# Substitutions in an antibody Fv designed against an acyl carrier protein

The target was an acyl carrier protein from Flavobacteriaceae.

Target sequence: MEESIIKHIEQELANEEIEDGLELTDDLLGSGILDSLGMMKLISFIEEAYSIQVAPEEMVIENFMTVESICKYINSKV

Starting Fv, with the heavy (HC) and light (LC) chains each numbered sequentially: VH: QVQLVESGPGRVKPSQTLSLTCTVSGDSISNEEYLWNWIRQPAGKELEWIGRILQIELTSYNPSLKSRVTISVDRSKNEFSLTLNSVTAADTAVYFCGRERDYRGFDYWGQGTLVTVSS VL: AIQMTQSPSTLSASVGDRVTITCRASQDIKDRLAWYQQKPGKAPKLLIYDADTLQSGVPTRFSGSGSGTEFTLTISSLQPDDFASYYCQQIGLYSTFGRGTKVEIK

Co-folded model of the target and the binder:
């Protein structure tokens, strides 16, 4: 799960090349790895890849701020 | 030219809910480039960031206010709104809305609206 | 939460003076810092973003510097229009403003 999400971010979404690889605890928006569009695309990718729907009350940054947070969120839904 | 205008009641009773709306003109709140923010400033005091919302309705709230705050979007009216529950006199402030481009500060602000919490 | 320590709280200066205002972050915020000017009864106005990038339409006498935890706003030659309050802002997952610096006429 983590590796798949990291690969997708690095290959398809990141604004710039990530030199030392993406860490599970990197702040995706706050660091500038993703912009607002990139985060929107990431959430869409997650919904499709893992067959989940993000409920309106779950659309909070704490669920999507890091790869670690995203994986915990996905696991709570599957 | 982008313009933001706050609207809502100027006075709210303690324990009630404060509700404000920011009307955006000259830009779309559905523009993926921007985040939409609420900020407040008590008289003679510091600016306090309340929270932000992206066009996909992803929210980020000040942890000290998180349990009482909701920010939402009405795309059909090109507006975004603030709800602050269970207000006290400490919530008396000028409330501003602001536009943000991906962590680059707020380049457009409303002129602010004073909300007084009193009996 | 990240704390922003802004100094000085008040500064007295004359037209033509070089003015320096400092913000210190409680942890590394890279270049995610903005500076604002605010006049009484008005909304803040963005001056600097990304620590050192001048916002469009802001006079070149304003400049920003720093990265990591120490940041500086400089006004190279103070003008009458520059007597105001100034705020730094850390910008990330959450956001924090400094407590402000009031620049007053000497």
């Amino acid at each position: 799960m983590e590796e798949s999400i990291i690969k997708h971010i690095e290959q398809e979404l990141a604004n710039e090349e990530i030199e030392d690889g993406l860490e599970l605890t990197d702040d995706l928006l706050g660091s500038g790895i993703l912009d607002s569009l990139g985060m929107m695309k990431l959430i869409s990718f997650i919904e499709e890849a893992y067959s989940i729907q993000v409920a309106p009350e779950e659309m909070v940054i704490e669920n999507f701020m890091t790869v670690e947070s995203i994986c915990k969120y996905i696991n709570s839904k599957v | 030219q982008v313009q933001l205008v706050e609207s809502g009641p100027g006075r709210v009773k303690p324990s009630q809910t404060l509700s404000l709306t920011c009307t955006v003109s000259g830009d779309s709140i559905s523009n993926e480039e921007y985040l939409w923010n609420w900020i407040r400033q008590p008289a003679g005091k510091e600016l306090e960031w309340i929270g932000r919302i992206l066009q996909i309705e992803l929210t980020s709230y000040n942890p000290s206010l998180k349990s009482r705050v909701t920010i939402s979007v009405d795309r059909s009216k090109n507006e975004f709104s603030l709800t602050l529950n269970s207000v006290t006199a400490a919530d008396t402030a000028v409330y501003f809305c602001g536009r943000e481009r991906d962590y680059r500060g707020f380049d457009y602000w409303g002129q602010g609206t004073l909300v007084t919490v009193s009996s | 939460a990240i704390q922003m320590t802004q100094s000085p709280s008040t500064l007295s200066a004359s037209v033509g003076d070089r003015v320096t205002i400092t913000c210190r972050a409680s942890q590394d915020i890279k270049d995610r810092l903005a500076w604002y000017q605010q006049k009484p009864g008005k909304a803040p106005k963005l001056l600097i973003y990304d620590a050192d990038t001048l916002q469009s339409g802001v006079p070149t006498r304003f400049s920003g510097s720093g990265s990591g935890t120490e940041f500086t706003l400089t006004i190279s030659s103070l003008q009458p229009d520059d007597f105001a309050s100034y705020y730094c802002q850390q910008i990330g997952l959450y956001s924090t403003f400094g407590r402000g610096t009031k620049v007053e006429i000497k």

Nothing was measured experimentally; all structures and effects on binding were computational predictions.

## 1. HC E32->V

The HC E32->V variant was expected to bind about as well as the starting design, which remained the reference. In CDR-H1, the glutamate had only grazed target S36 and L37. Valine packed against target M40 and formed a backbone hydrogen bond to target S36, but these additions brought no evident advantage.

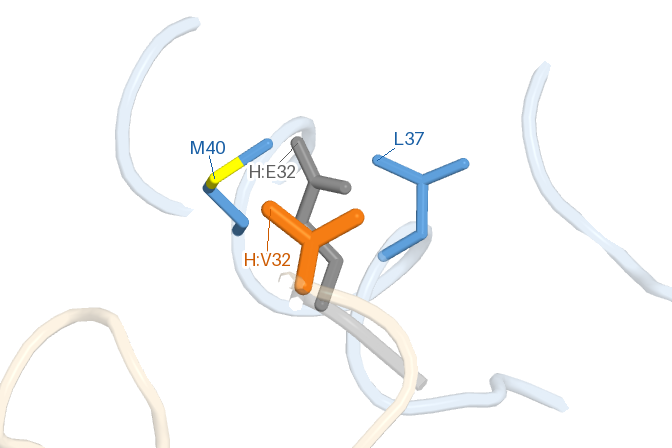
HC E32->V near target L37 and M40, with the old side chain in gray, the new one in orange and target residues in blue. In every panel, a dashed line is a polar contact in that particular model; only those that persist from model to model count as bonds in the text.

## 2. LC L93->T

Predicted binding under LC L93->T was greatly improved, and this variant became the reference. The CDR-L3 leucine had rested against target I61 and M65. Threonine kept that packing and added a hydrogen bond to target D27. Its methyl and hydroxyl groups probably suited a site where nonpolar surface adjoined a carboxylate.

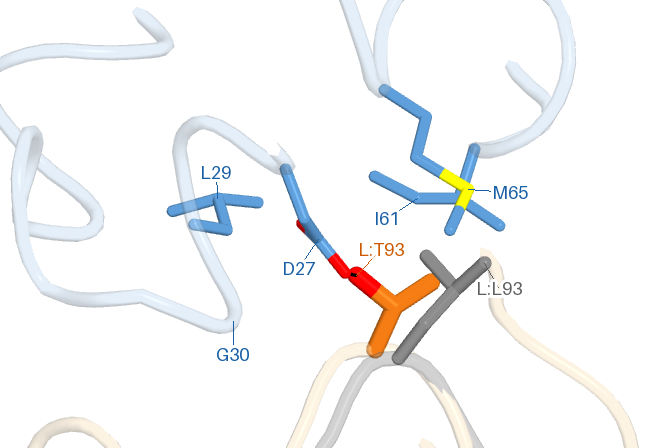
LC L93->T with target D27, L29, G30, I61 and M65.

## 3. LC R32->Y

After LC R32->Y, the Fv was predicted to bind more loosely than the reference, so arginine was retained. This CDR-L1 residue had donated a hydrogen bond to the backbone of target G30. Tyrosine instead lay against target S31 and bonded to its backbone, apparently an inadequate exchange in this background.

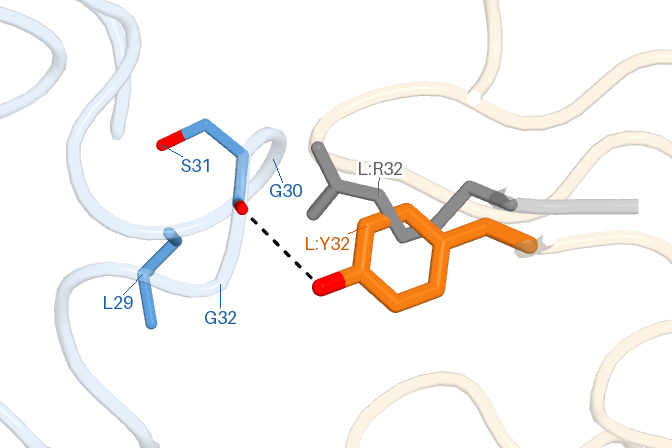
LC R32->Y beside target L29, G30, S31 and G32.

## 4. HC S60->R

Incorporating HC S60->R sharply reduced predicted affinity, and the substitution was discarded. The small CDR-H2 serine had packed against target I61, whereas the arginine variant could not be placed reliably on the target. Insufficient room for a long, charged side chain was a plausible cause.

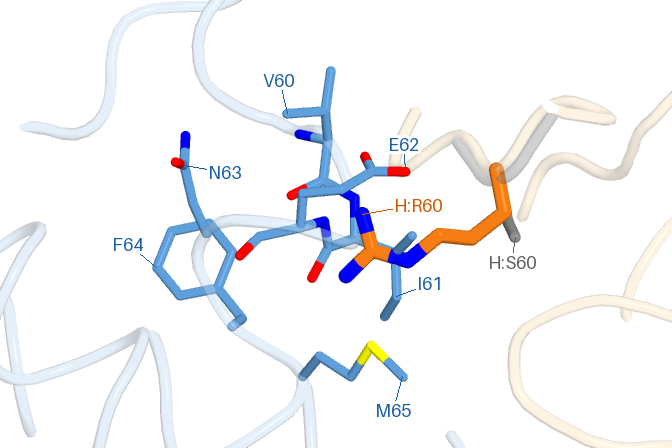
HC S60->R superimposed on the reference pose, with target residues V60 to M65.

## 5. HC Y103->L

HC Y103->L, when placed in the reference, shifted modelled binding favorably and was carried forward with LC L93->T. Both side chains at this CDR-H3 position packed against target L29, while elsewhere HC I56 and HC L58 gained contact with target I43. The benefit may have reflected that additional packing, or a better match between target L29 and a wholly nonpolar partner.

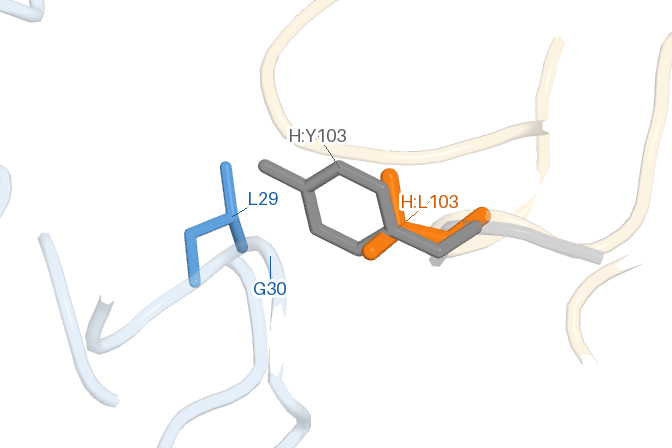
HC Y103->L next to target L29 and G30.

## 6. HC L58->M

For predicted binding, HC L58->M was detrimental, and the reference stood. The CDR-H2 leucine had occupied a hydrophobic patch formed by target I43, M59, V60, I61 and F64. Methionine also reached target M39, but HC I56 lost contact with target I43, and HC T59 lost a hydrogen bond to the backbone of target M59. The longer, more flexible side chain may have unsettled its neighbors.

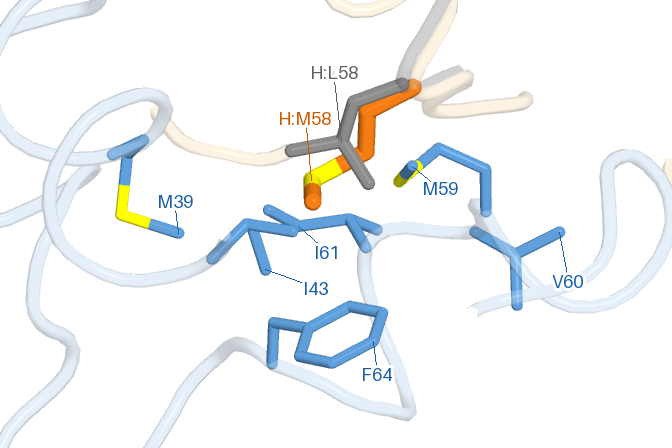
HC L58->M among target M39, I43, M59, V60, I61 and F64.

## 7. HC F106->I

The HC F106->I variant was expected to bind about as tightly as the reference and was not adopted. Neither residue at this CDR-H3 position touched the target consistently. LC Y94 gained packing against target I61 while HC I56 lost it against target I43, indirect changes with no apparent net effect.

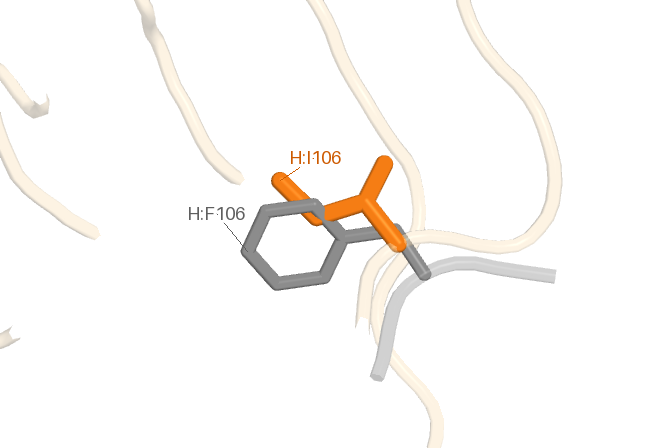
HC F106->I, with no target residue near enough to be drawn.

## 8. LC G92->E

Computed binding under LC G92->E was severely impaired, so glycine was kept. In CDR-L3, the glycine had only brushed target G30. The variant adopted a different pose, in which glutamate formed a salt bridge and a backbone hydrogen bond with target K41 but approached the like-charged target E12. The original arrangement probably could not accommodate glutamate, and the new salt bridge evidently did not compensate.

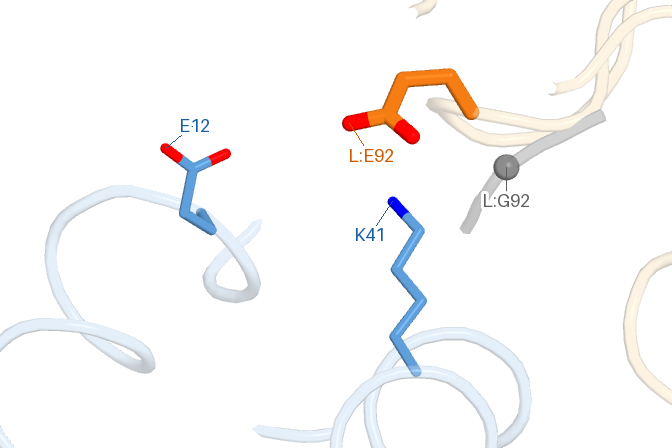
LC G92->E with target E12 and K41, the earlier binder superimposed on the new pose.

## 9. HC D102->S

After HC D102->S, the Fv was predicted to bind much as before, and the reference was unchanged. The CDR-H3 aspartate had hydrogen-bonded to the side chain and backbone of target S36 while lying close to the acidic target D35. Serine kept only packing against target D35, and the contacts of HC I56 with target I43 and HC L103 with target L29 disappeared. Relief of charge repulsion may have balanced these losses.

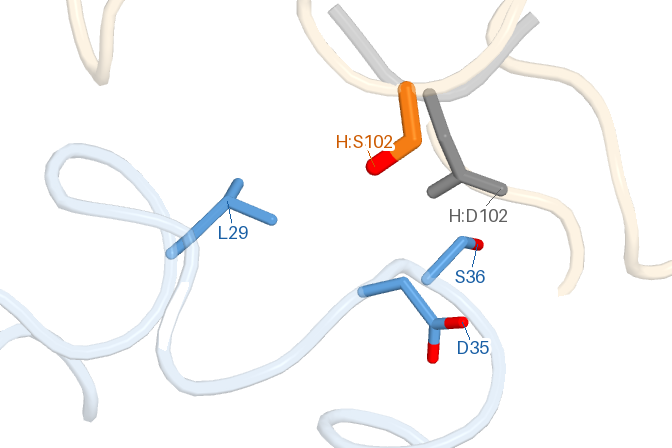
HC D102->S near target L29, D35 and S36.

## 10. HC E57->R

Incorporating HC E57->R boosted predicted affinity, making this variant the reference. The CDR-H2 glutamate had scarcely reached target M59, whereas arginine packed against target M40 and M59 and formed a salt bridge with target E47. Arginine probably suited the site by offering an aliphatic stem to the methionines and a positive tip to the carboxylate.

The surrounding packing also changed. HC L54 gained target M40 and LC Y94 gained target I61, while HC I56 lost target M40 and I43, and HC L58 lost target F64.

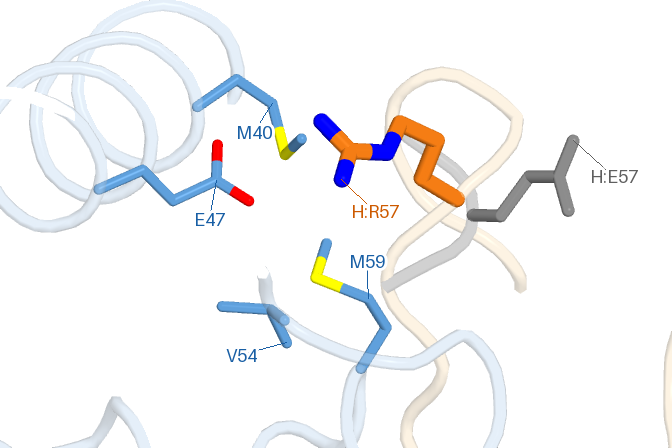
HC E57->R with target M40, E47, V54 and M59.

## 11. LC Y94->L

LC Y94->L, when placed in the reference, shifted modelled binding unfavorably and was dropped. The CDR-L3 tyrosine had packed against target I61 and E62 and hydrogen-bonded to the latter. Leucine made no persistent contact, presumably because it lacked both the reach of the ring and its hydroxyl group.

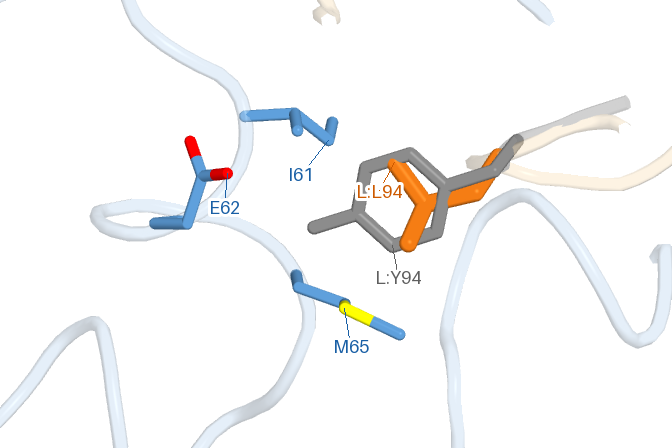
LC Y94->L beside target I61, E62 and M65.

## 12. HC L103->F

For predicted binding, HC L103->F was essentially neutral, and leucine stayed. Phenylalanine likewise packed against target L29, and LC R32 gained a hydrogen bond to the backbone of that residue. Tolerance of the ring suggested that the original tyrosine had been held back by its hydroxyl more than its size, although the comparisons involved different backgrounds.

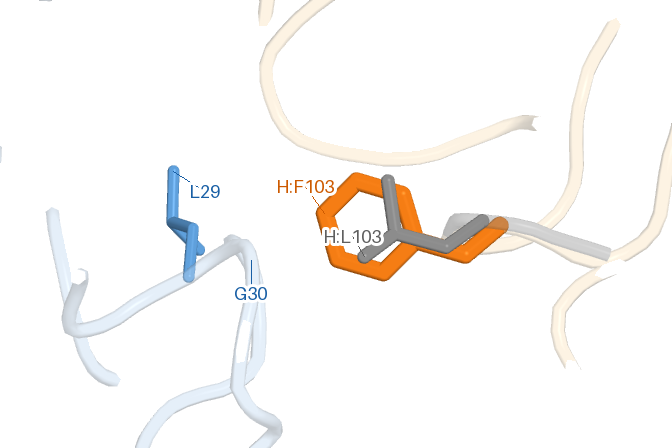
HC L103->F next to target L29 and G30.

## 13. LC R32->Y

The LC R32->Y variant, now built on a reference containing HC L103 and HC R57, was expected to bind about equally well and was not carried forward. Tyrosine exchanged the hydrogen bond to the target G30 backbone for packing against target S31. HC L103 also lost packing against target L29, as did LC Y94 against target E62. These contacts did not explain why a previously unfavorable substitution was now tolerated.

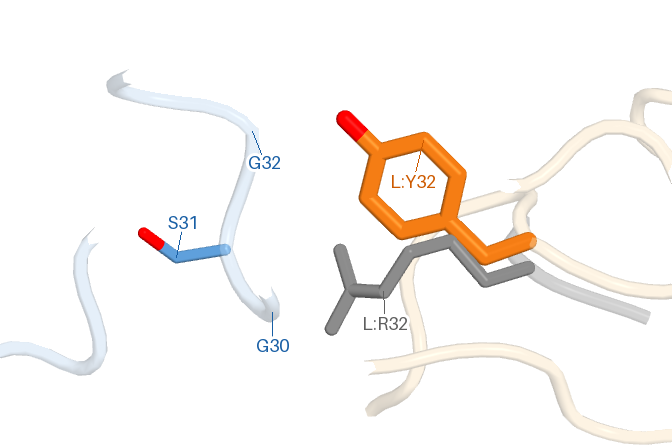
LC R32->Y near target G30, S31 and G32.

## 14. HC L58->E

Predicted binding under HC L58->E was greatly impaired, and the reference was retained. Leucine had nestled among target M40, I43, M59, V60 and I61, but no dependable binding arrangement emerged for glutamate. The likely cause was the cost of burying a carboxylate among nonpolar side chains.

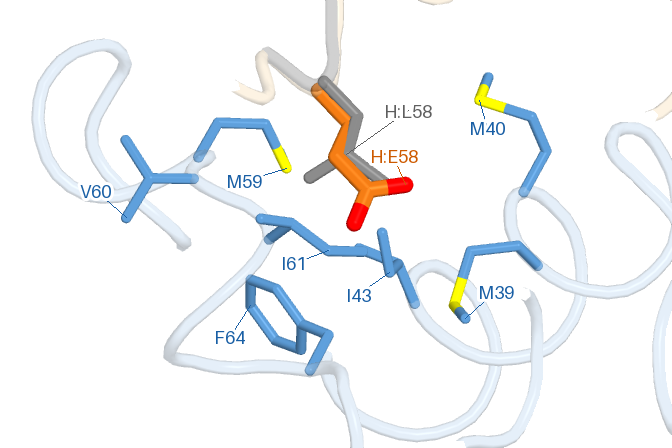
HC L58->E with target M39, M40, I43, M59, V60, I61 and F64.

## 15. HC L58->F

After HC L58->F, the Fv was predicted to bind far more loosely, so leucine again remained. Phenylalanine kept the partners of leucine and added target M39 and F64, but HC D102 lost packing against target S36 and LC Y94 against target E62. The bulky ring may have disturbed the seating of other loops. As with methionine, fit appeared to matter more than wider hydrophobic contact.

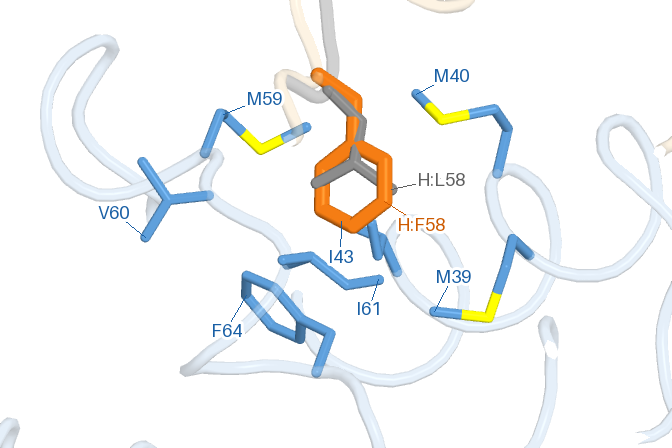
HC L58->F among target M39, M40, I43, M59, V60, I61 and F64.

## 16. HC S60->R

Incorporating HC S60->R into the updated reference again reduced predicted affinity sharply, and the variant was rejected. Serine had still rested against target I61, and arginine once more left the pose uncertain. The recurrence suggested a local constraint that the intervening substitutions had not relieved.

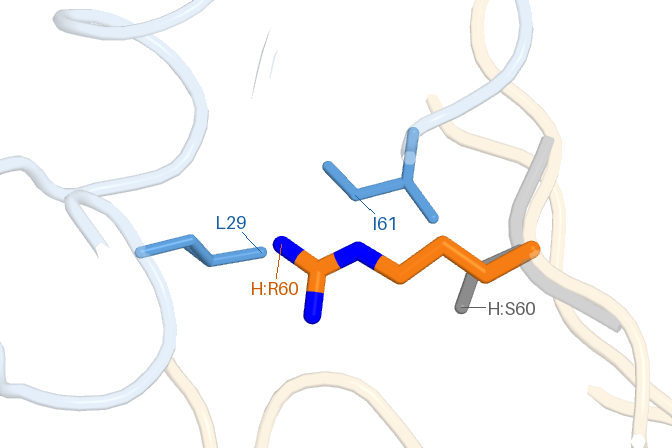
HC S60->R overlaid on the reference pose, with target L29 and I61.

## The final design and the preferences of the target

The best design combined LC L93->T/HC Y103->L/HC E57->R. It was predicted to bind far better than the starting Fv, with a confidently modelled interface.

Final sequence: VH: QVQLVESGPGRVKPSQTLSLTCTVSGDSISNEEYLWNWIRQPAGKELEWIGRILQIRLTSYNPSLKSRVTISVDRSKNEFSLTLNSVTAADTAVYFCGRERDLRGFDYWGQGTLVTVSS VL: AIQMTQSPSTLSASVGDRVTITCRASQDIKDRLAWYQQKPGKAPKLLIYDADTLQSGVPTRFSGSGSGTEFTLTISSLQPDDFASYYCQQIGTYSTFGRGTKVEIK

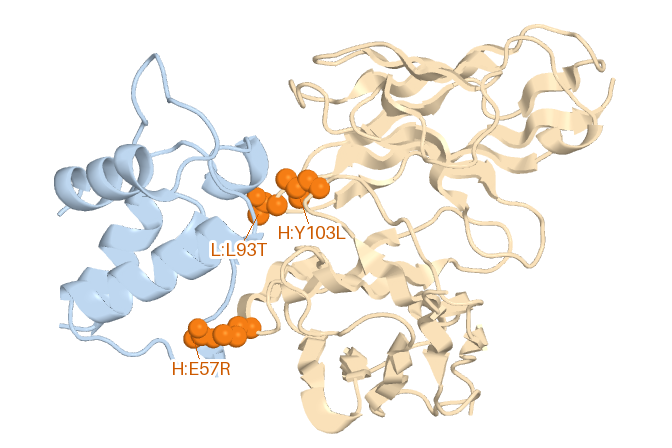
The whole final complex, with the target in pale blue, the binder in pale orange and side chains that differ from the start as orange spheres.

The predictions favored an interface built around CDR-H2 and the hydrophobic target surface of M40, I43, M59, V60 and I61. Among the residues compared, this called for leucine at HC 58, a small serine at HC 60 and arginine at HC 57 to reach target E47. Backbone pairing of HC T59 with target M59 and I61, contacts of HC L54 and HC Q55 with target S36 and M40, and a salt bridge from HC K66 to target E62 accompanied this core, although those positions were never varied.

In CDR-L3, the models preferred side chains that combined packing with a hydroxyl for an acidic partner: threonine at LC 93 for target D27, and tyrosine at LC 94 for target E62. At HC 103, nonpolar leucine or phenylalanine suited target L29. The substitutions at HC 32, HC 102 and HC 106 made little difference, while arginine was the safer choice at LC 32.

The predictions most strongly disfavored glutamate or phenylalanine at HC 58, arginine at HC 60 and glutamate in place of LC G92. Methionine at HC 58 and leucine at LC 94 carried lesser penalties. Overall, they favored a closely fitted hydrophobic center, bordered by hydrogen-bond donors and positive charges facing the acidic residues of the target.